Changing a minibinder against archaeal A-type ATP synthase subunit F

The binder covers a surface of strands and flanking helices on subunit F of an archaeal A-type ATP synthase. It is an 85-residue minibinder with three helices. All complexes here are modelled, so structures and binding outcomes alike are predictions rather than measurements.

Target sequence: MSLEIAVIGDDDFTLGFKLAGVKKSFDIKKTGIREAIANKDIGILIANDKDVQALPPHMQEQVRNSVSPVAVVISEDGGAEENLRKLIKKSIGVDLKK

Starting binder: SEIIELFERFIDIFSGVLARLKQGEDDEEAERVHRPFLRALMRLREKMERELRHGGEEEREQLRENIERAEGLAREFERVLRRRA

The two are predicted to dock like this:
């Protein structure tokens, strides 16, 4: 049995991941994050931060701290460019403006 | 381990995204569609670094190699986007 990579969100959020090759996706309007995180076939779950923020606080912590699946919670909003550069810089310690 | 293999598969998927961007799938739509994927890769890398502390020696080496590969791809992705901006 092998685990899968999955993404959950609205159509705009999930489209890029599906086109890139993420085979398992859930429409947030039909499947809640709680249901997706309980799926034993998923090893990595990519979720939109706005959808996580819509959960009760205890659920938000459960999702963010999950290791089975590993929950990858990301934001897609308008501060993305600056936040992305900071994230890359923090992760690899290199200024990417060369 | 199974999570390390899954991380490798995520990296492989992202490598394909970057290859398509280099081939001229570089319009405004492509950037919007794929930039979240880069965010996901970096978040996943961060979480995998935490797992490095608890693995055996061989597992830690495999994970380190994957982390280095992910970091290299992220640098190349930003370089491609910078040229297009």
């Amino acid at each position: 049995m092998s685990l899968e990579i999955a993404v959950i969100g609205d159509d705009d959020f999930t489209l890029g991941f599906k086109l890139a090759g993420v085979k398992k996706s859930f429409d947030i309007k039909k499947t809640g994050i709680r249901e997706a995180i309980a799926n034993k076939d998923i090893g990595i779950l990519i979720a939109n931060d706005k959808d996580v923020q819509a959960l009760p606080p205890h659920m938000q912590e459960q999702v963010r701290n999950s290791v089975s699946p590993v929950a990858v919670v990301i934001s897609e909003d308008g501060g993305a460019e600056e936040n992305l550069r900071k994230l890359i810089k923090k992760s690899i310690g290199v200024d990417l403006k060369k | 381990s199974e999570i390390i293999e899954l991380f490798e598969r995520f990296i492989d998927i992202f490598s394909g995204v970057l290859a398509r961007l280099k081939q001229g799938e570089d319009d405004e739509e492509a950037e919007r569609v794929h930039r979240p994927f880069l965010r996901a890769l970096m978040r996943l890398r961060e979480k995998m670094e935490r797992e490095l502390r608890h693995g055996g020696e061989e597992e830690r080496e495999q994970l380190r190699e994957n982390i280095e590969r992910a970091e290299g791809l992220a640098r190349e992705f930003e370089r491609v986007l910078r040229r297009r901006a």

Each mutant is made from, and compared with, the template, meaning the best design so far. Residues belong to the binder unless identified as the target's.

1. Q: R9 bonds to the target's L3 backbone and E4, R20 grazes target L19 and A20, and R39 lies against target I74 and L84. Is R9L/R20I/R39V likely to harm binding?

A: Yes, harm is predicted. L9 meets target I5, I20 has no steady partner, and V39 keeps only target I74. Lost polar links, including the salt bridge from R35 to target E81, may be responsible.

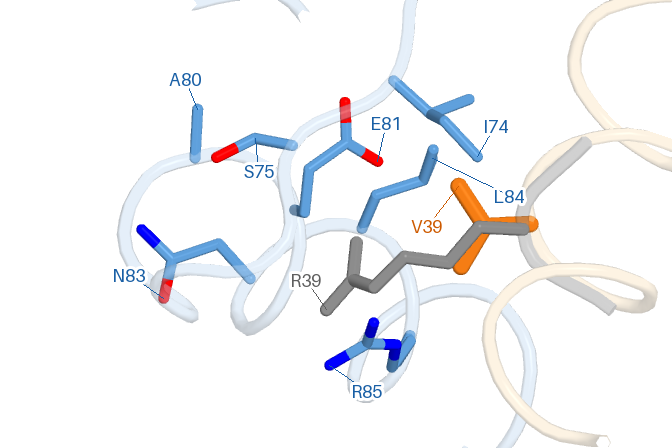
R39V near target I74, E81 and L84, with the old side chain gray, the new one orange and target residues blue. In every panel, a dashed line is a polar contact in that particular model; the discussion ignores those that don't recur across predictions.

2. Q: R9 pairs with target E4 and the target's L3 backbone, while P36 rests on target F17. Is R9K/P36A predicted to reduce affinity?

A: Yes, affinity seems to fall sharply. K9 keeps the backbone bond but not the salt bridge, and A36 meets target I74 instead. The binder shifts, drawing F10 off target I5 and I46, which plausibly costs hydrophobic packing.

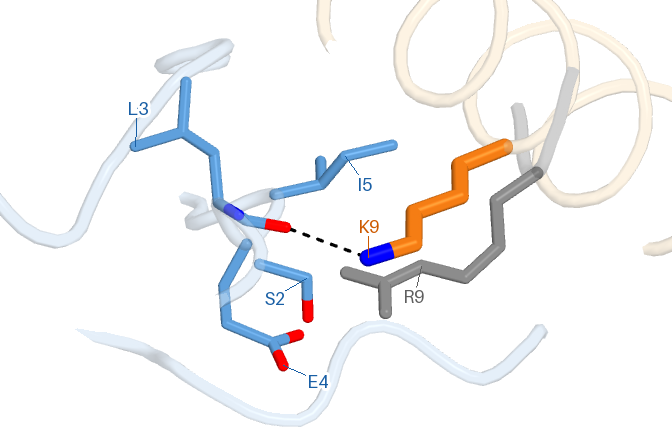
R9K beside target L3, E4 and I5.

3. Q: L44 contacts target I44 and V72, E78 target R85 and L96, and R82 target K97 and K98. Does L44I/E78Q/R82K strengthen the modelled hold?

A: No, predicted binding weakens. Binder I44 keeps both partners, but neutral Q78 trades a salt bridge for contact with target I88, and K82 disengages. The losses on helix 3 seem the likelier cause.

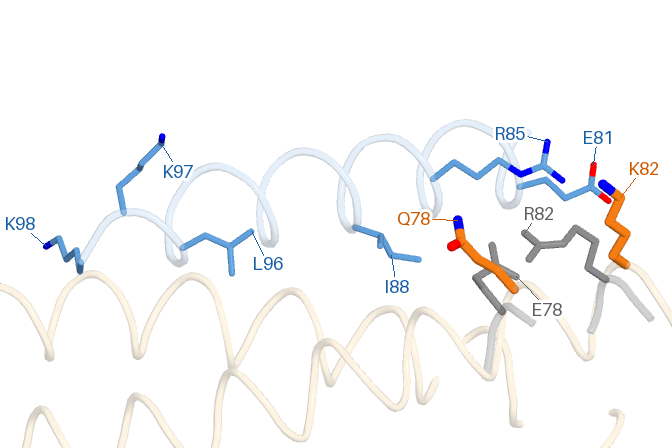
E78Q and R82K near target R85, I88, L96 and K97.

4. Q: E2 hydrogen-bonds to the target's L3 backbone, and R45 brushes target S91. Is E2P/R45A likely to harm binding?

A: No, it is predicted to help, and this mutant becomes the template. P2 only grazes target L3, and A45 has no steady contact. The contacts do not explain the gain.

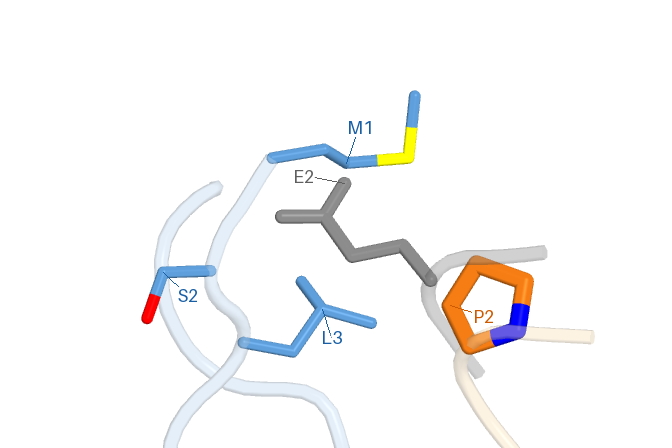
E2P beside target M1, S2 and L3.

5. Q: V33 skims target G16 and L19, L44 sits against target I44 and V72, and N66 has no steady partner. Does V33Y/L44I/N66L reduce predicted affinity?

A: No, affinity seems to increase, and all three changes join the template. The larger Y33 settles on target G16, binder I44 makes only light contact, and L66 stays free. The binder shifts, bringing F7 onto target V70 and F10 onto target V72. This aromatic packing may help, though no single change can be credited.

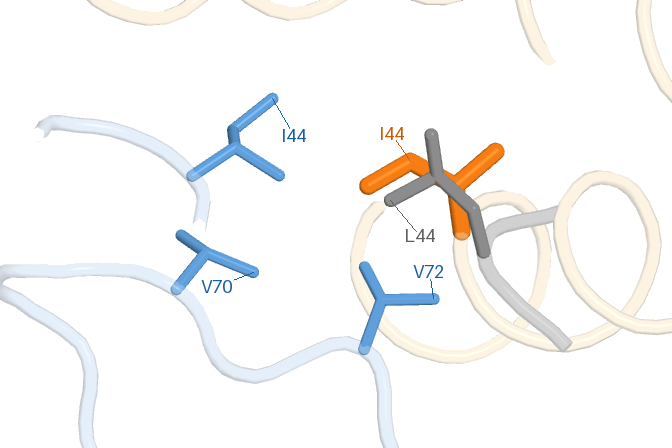
L44I beside target I44, V70 and V72.

6. Q: I3 grazes target V70, L6 nestles among target L3, I5, G43 and I44, and P36 touches target F17. Is I3H/L6A/P36L expected to strengthen binding?

A: No, modelled binding gets weaker. H3 reaches target L3 and G43, and L36 adds target F13, I74 and E76, but A6 retains only target I44. The new contacts may not offset the smaller side chain and the displacement of F7 and F10.

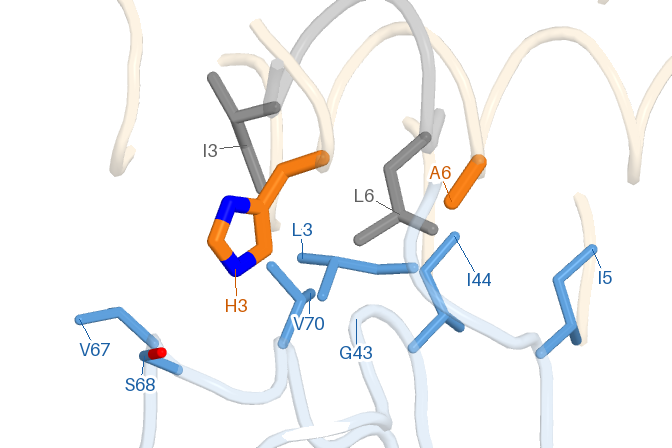
L6A and I3H near target L3, I5, I44 and V70.

7. Q: R9 bonds to the target's L3 backbone, R39 spans target I74, E76 and A80 and pairs with target E81, and E51 lacks a steady partner. Is R9E/R39D/E51N likely to be harmful?

A: Yes, binding is predicted to suffer. E9, D39 and N51 touch target I5, I74 and V67, respectively. Both arginines' polar links vanish, and F7 and F10 lose packing as the binder moves; either effect could contribute.

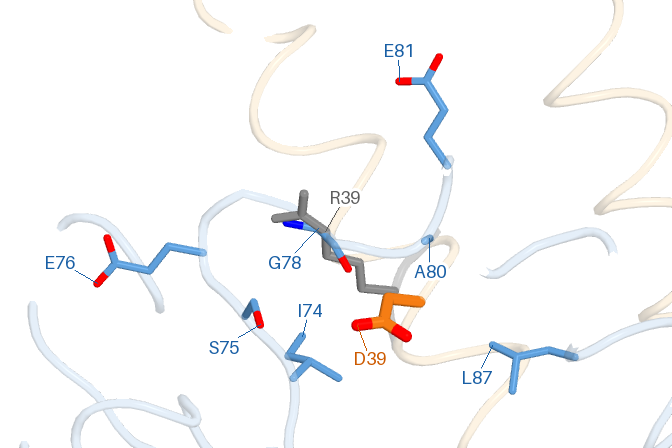
R39D near target I74, E76 and E81.

8. Q: F37 covers target G16, F17 and A20, R43 contacts target V72 and the target's V73 backbone, and E71 touches target L87. Does F37L/R43V/E71D reduce computed affinity?

A: Yes, it seems to drop steeply. L37 loses target G16, V43 keeps target V72 without the hydrogen bond, and D71 meets target I88 and I92. The shorter side chains at 37 and 43 probably fit less well.

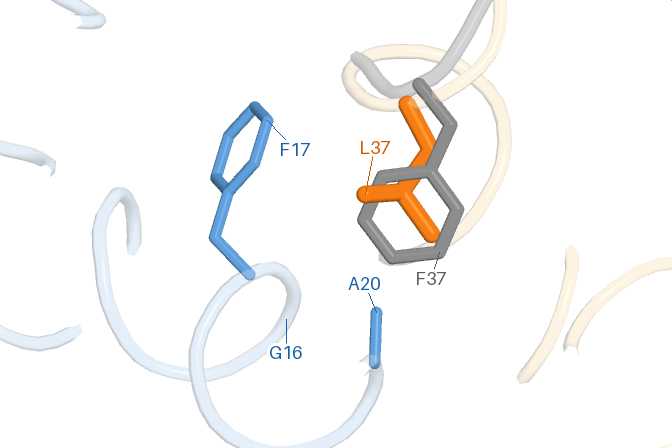
F37L beside target G16, F17 and A20.

9. Q: L6 fills the patch around target I5 and I44, R39 bridges to target E81, and E71 meets target L87. Does L6A/R39N/E71D strengthen the predicted hold?

A: No, it becomes much weaker in the model. A6 keeps only target I44, N39 bonds to the target's S75 backbone, and D71 pairs with target R85. These polar links apparently cannot make up for lost packing in the shifted complex.

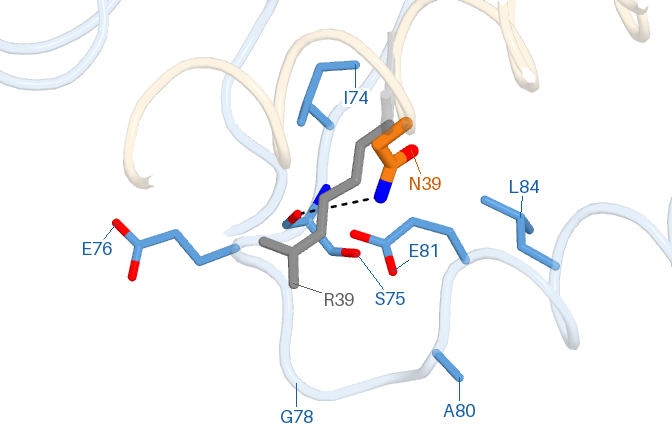
R39N near target I74, S75 and E81.

10. Q: F10 sits among target I5, I44, I46 and V72, K47 bonds to the target backbone at R64 and A71, and A74 touches target L84. Is F10Q/K47Y/A74I likely to harm binding?

A: Yes, severe harm is predicted. The binder cannot be placed reliably, so its new contacts are unknown. Polar glutamine in a hydrophobic patch is one possible cause, and losing lysine's backbone bonds is another.

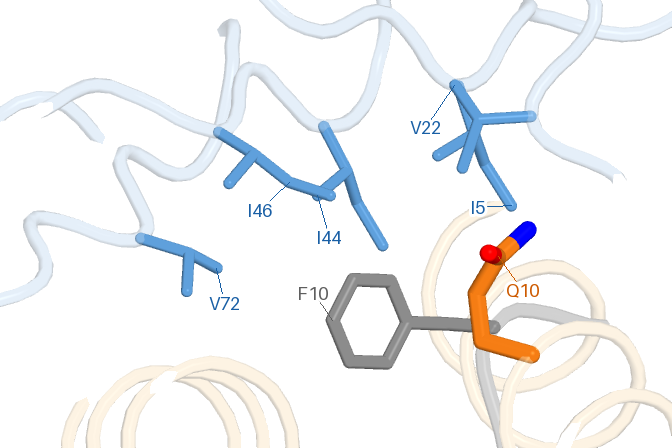
F10Q laid onto the template's pose, near target I5, I44, I46 and V72.

11. Q: L6 lies by target I5 and I44, R9 bonds to target L3, and F37 covers target G16, F17 and A20. Is L6A/R9Q/F37L expected to reduce affinity?

A: Yes, predicted affinity decreases greatly. A6 holds only target I44, Q9 swaps the backbone bond for contact with target I5, and L37 leaves target G16. Trimming both helices probably loosens the fit.

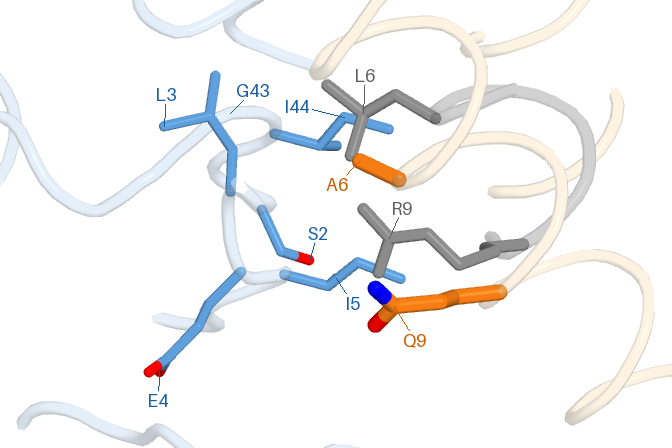
L6A and R9Q near target L3, E4, I5 and I44.

12. Q: R39 lies across target I74, E76, A80 and E81, while E51 makes no lasting contact. Does R39D/E51N strengthen modelled binding?

A: No, predicted binding gets far weaker. D39 keeps target I74 and bonds to target N83, while N51 skims target V67 and V70. A shift that pulls F7 and F10 from strand contacts may explain the loss. Why mutant 7, which also carries R9E, suffers less is unclear.

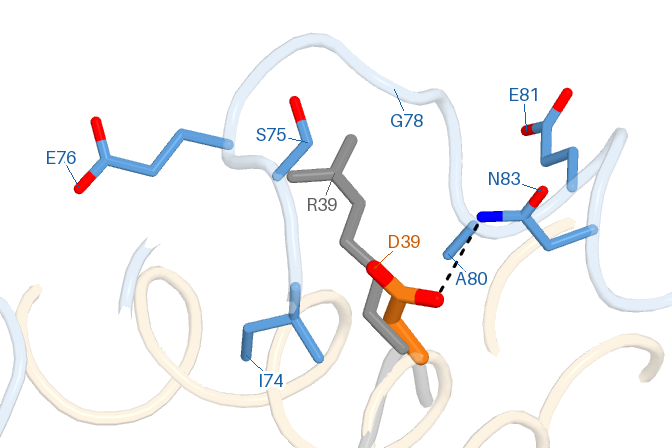
R39D near target I74, E81 and N83.

13. Q: L21 has no steady partner, and R39 forms its salt bridge with target E81. Is L21F/R39D likely to be harmful?

A: No, it is predicted to be about neutral, and the template stays. F21 remains free, while D39 touches target I74 and bonds to target N83 and the target's S75 backbone, perhaps offsetting the lost bridge. R39 thus seems replaceable here. That casts suspicion on E51N in mutant 12, although F21 might instead compensate indirectly.

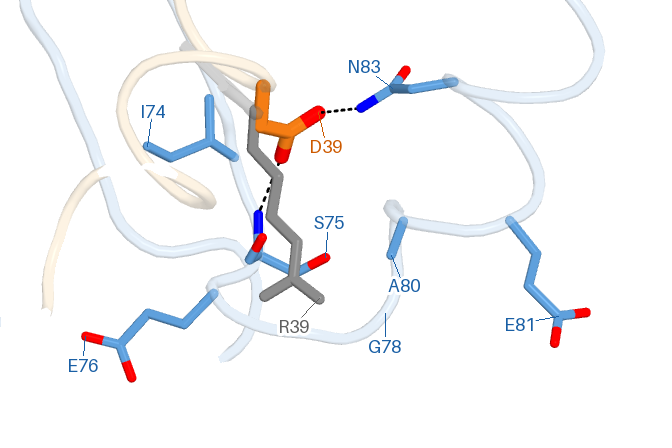
R39D near target I74, S75 and N83.

14. Q: I3 lightly touches target V70, and P36 rests on target F17. Does I3H/P36L reduce predicted affinity?

A: Yes, affinity seems to fall a long way, even with L6 intact. H3 presses on target V70, and L36 again adds target F13, I74 and E76. Leucine's bulk may push the binder out of position, since F10 leaves target I44 and I46.

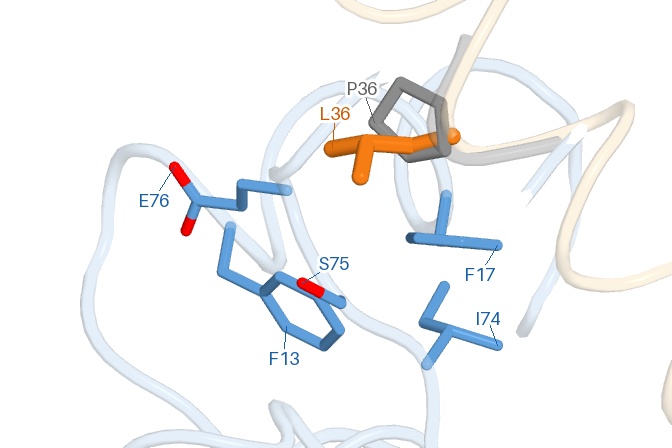
P36L among target F13, F17, I74 and E76.

15. Q: F10 occupies the hydrophobic patch around target I46, R32 pairs with target D12, and P36 meets target F17. Is F10M/R32N/P36A expected to strengthen the hold?

A: No, computed binding is far weaker, and no reliable arrangement emerges. As in mutant 10, F10 is gone, suggesting that its ring matters, though both mutants carry other changes.

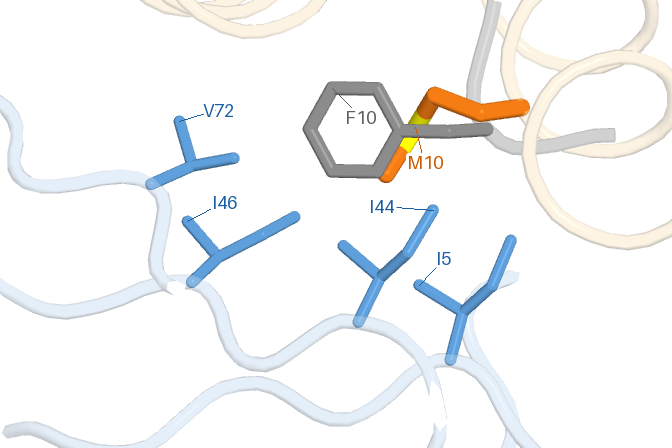
F10M laid onto the template's pose, near target I5, I44, I46 and V72.

16. Q: P36 contacts target F17, and E51 has no steady partner. Is P36L/E51N likely to harm binding?

A: Yes, harm is expected. L36 spreads over target F13, F17, I74 and E76, and N51 meets target V67. As in every mutant with P36L, the binder shifts and F7 and F10 lose packing, which probably outweighs the gains.

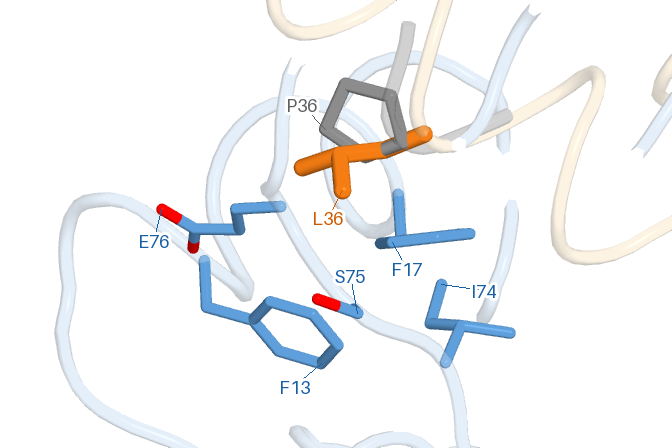
P36L near target F13, F17 and I74.

17. Q: I3 grazes target V70, and L38 leans on target E81 and L84. Does I3H/L38Y reduce modelled affinity?

A: Yes, affinity seems to decrease. H3 only brushes target V67, and Y38 finds no steady contact. The salt bridges from R32 to target D12 and from R35 to target E81 also disappear. Tyrosine may fit poorly against this target helix.

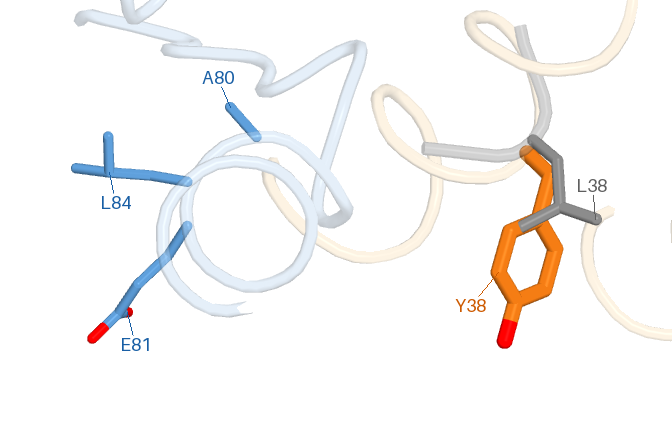
L38Y near target A80, E81 and L84.

The best design overall is mutant 5, which carries E2P/V33Y/L44I/R45A/N66L and is predicted to bind far better than the starting binder.

Final binder: SPIIELFERFIDIFSGVLARLKQGEDDEEAERYHRPFLRALMRIAEKMERELRHGGEEEREQLRELIERAEGLAREFERVLRRRA

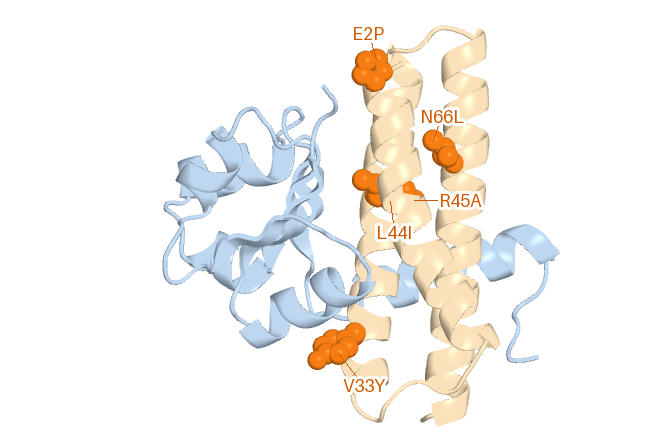
The final complex, with the target pale blue, the binder pale orange and side chains that differ from the start as orange spheres.

The predictions favor a binder that keeps large hydrophobic side chains on the target's strands: L6 on target I5 and I44, F7 on target V70, and F10 among target I5, I44, I46 and V72. Against the target helix bearing G16, F17 and A20, they favor aromatic Y33 and F37 with a compact P36, while L38 suits target L84.

Long basic side chains supply polar links around this core. R9, R43 and K47 bond to the target backbone, R32 pairs with target D12, and R35 and R39 pair with target E81, although aspartate at 39 is tolerated in one setting.

Because every mutant combines changes, these preferences are inferences. The predictions argue against shrinking L6 or F37, replacing R9, F10 or P36, and combinations containing I3H or E51N. They also disfavor gaining local contacts at the price of moving F7 and F10 off the strands.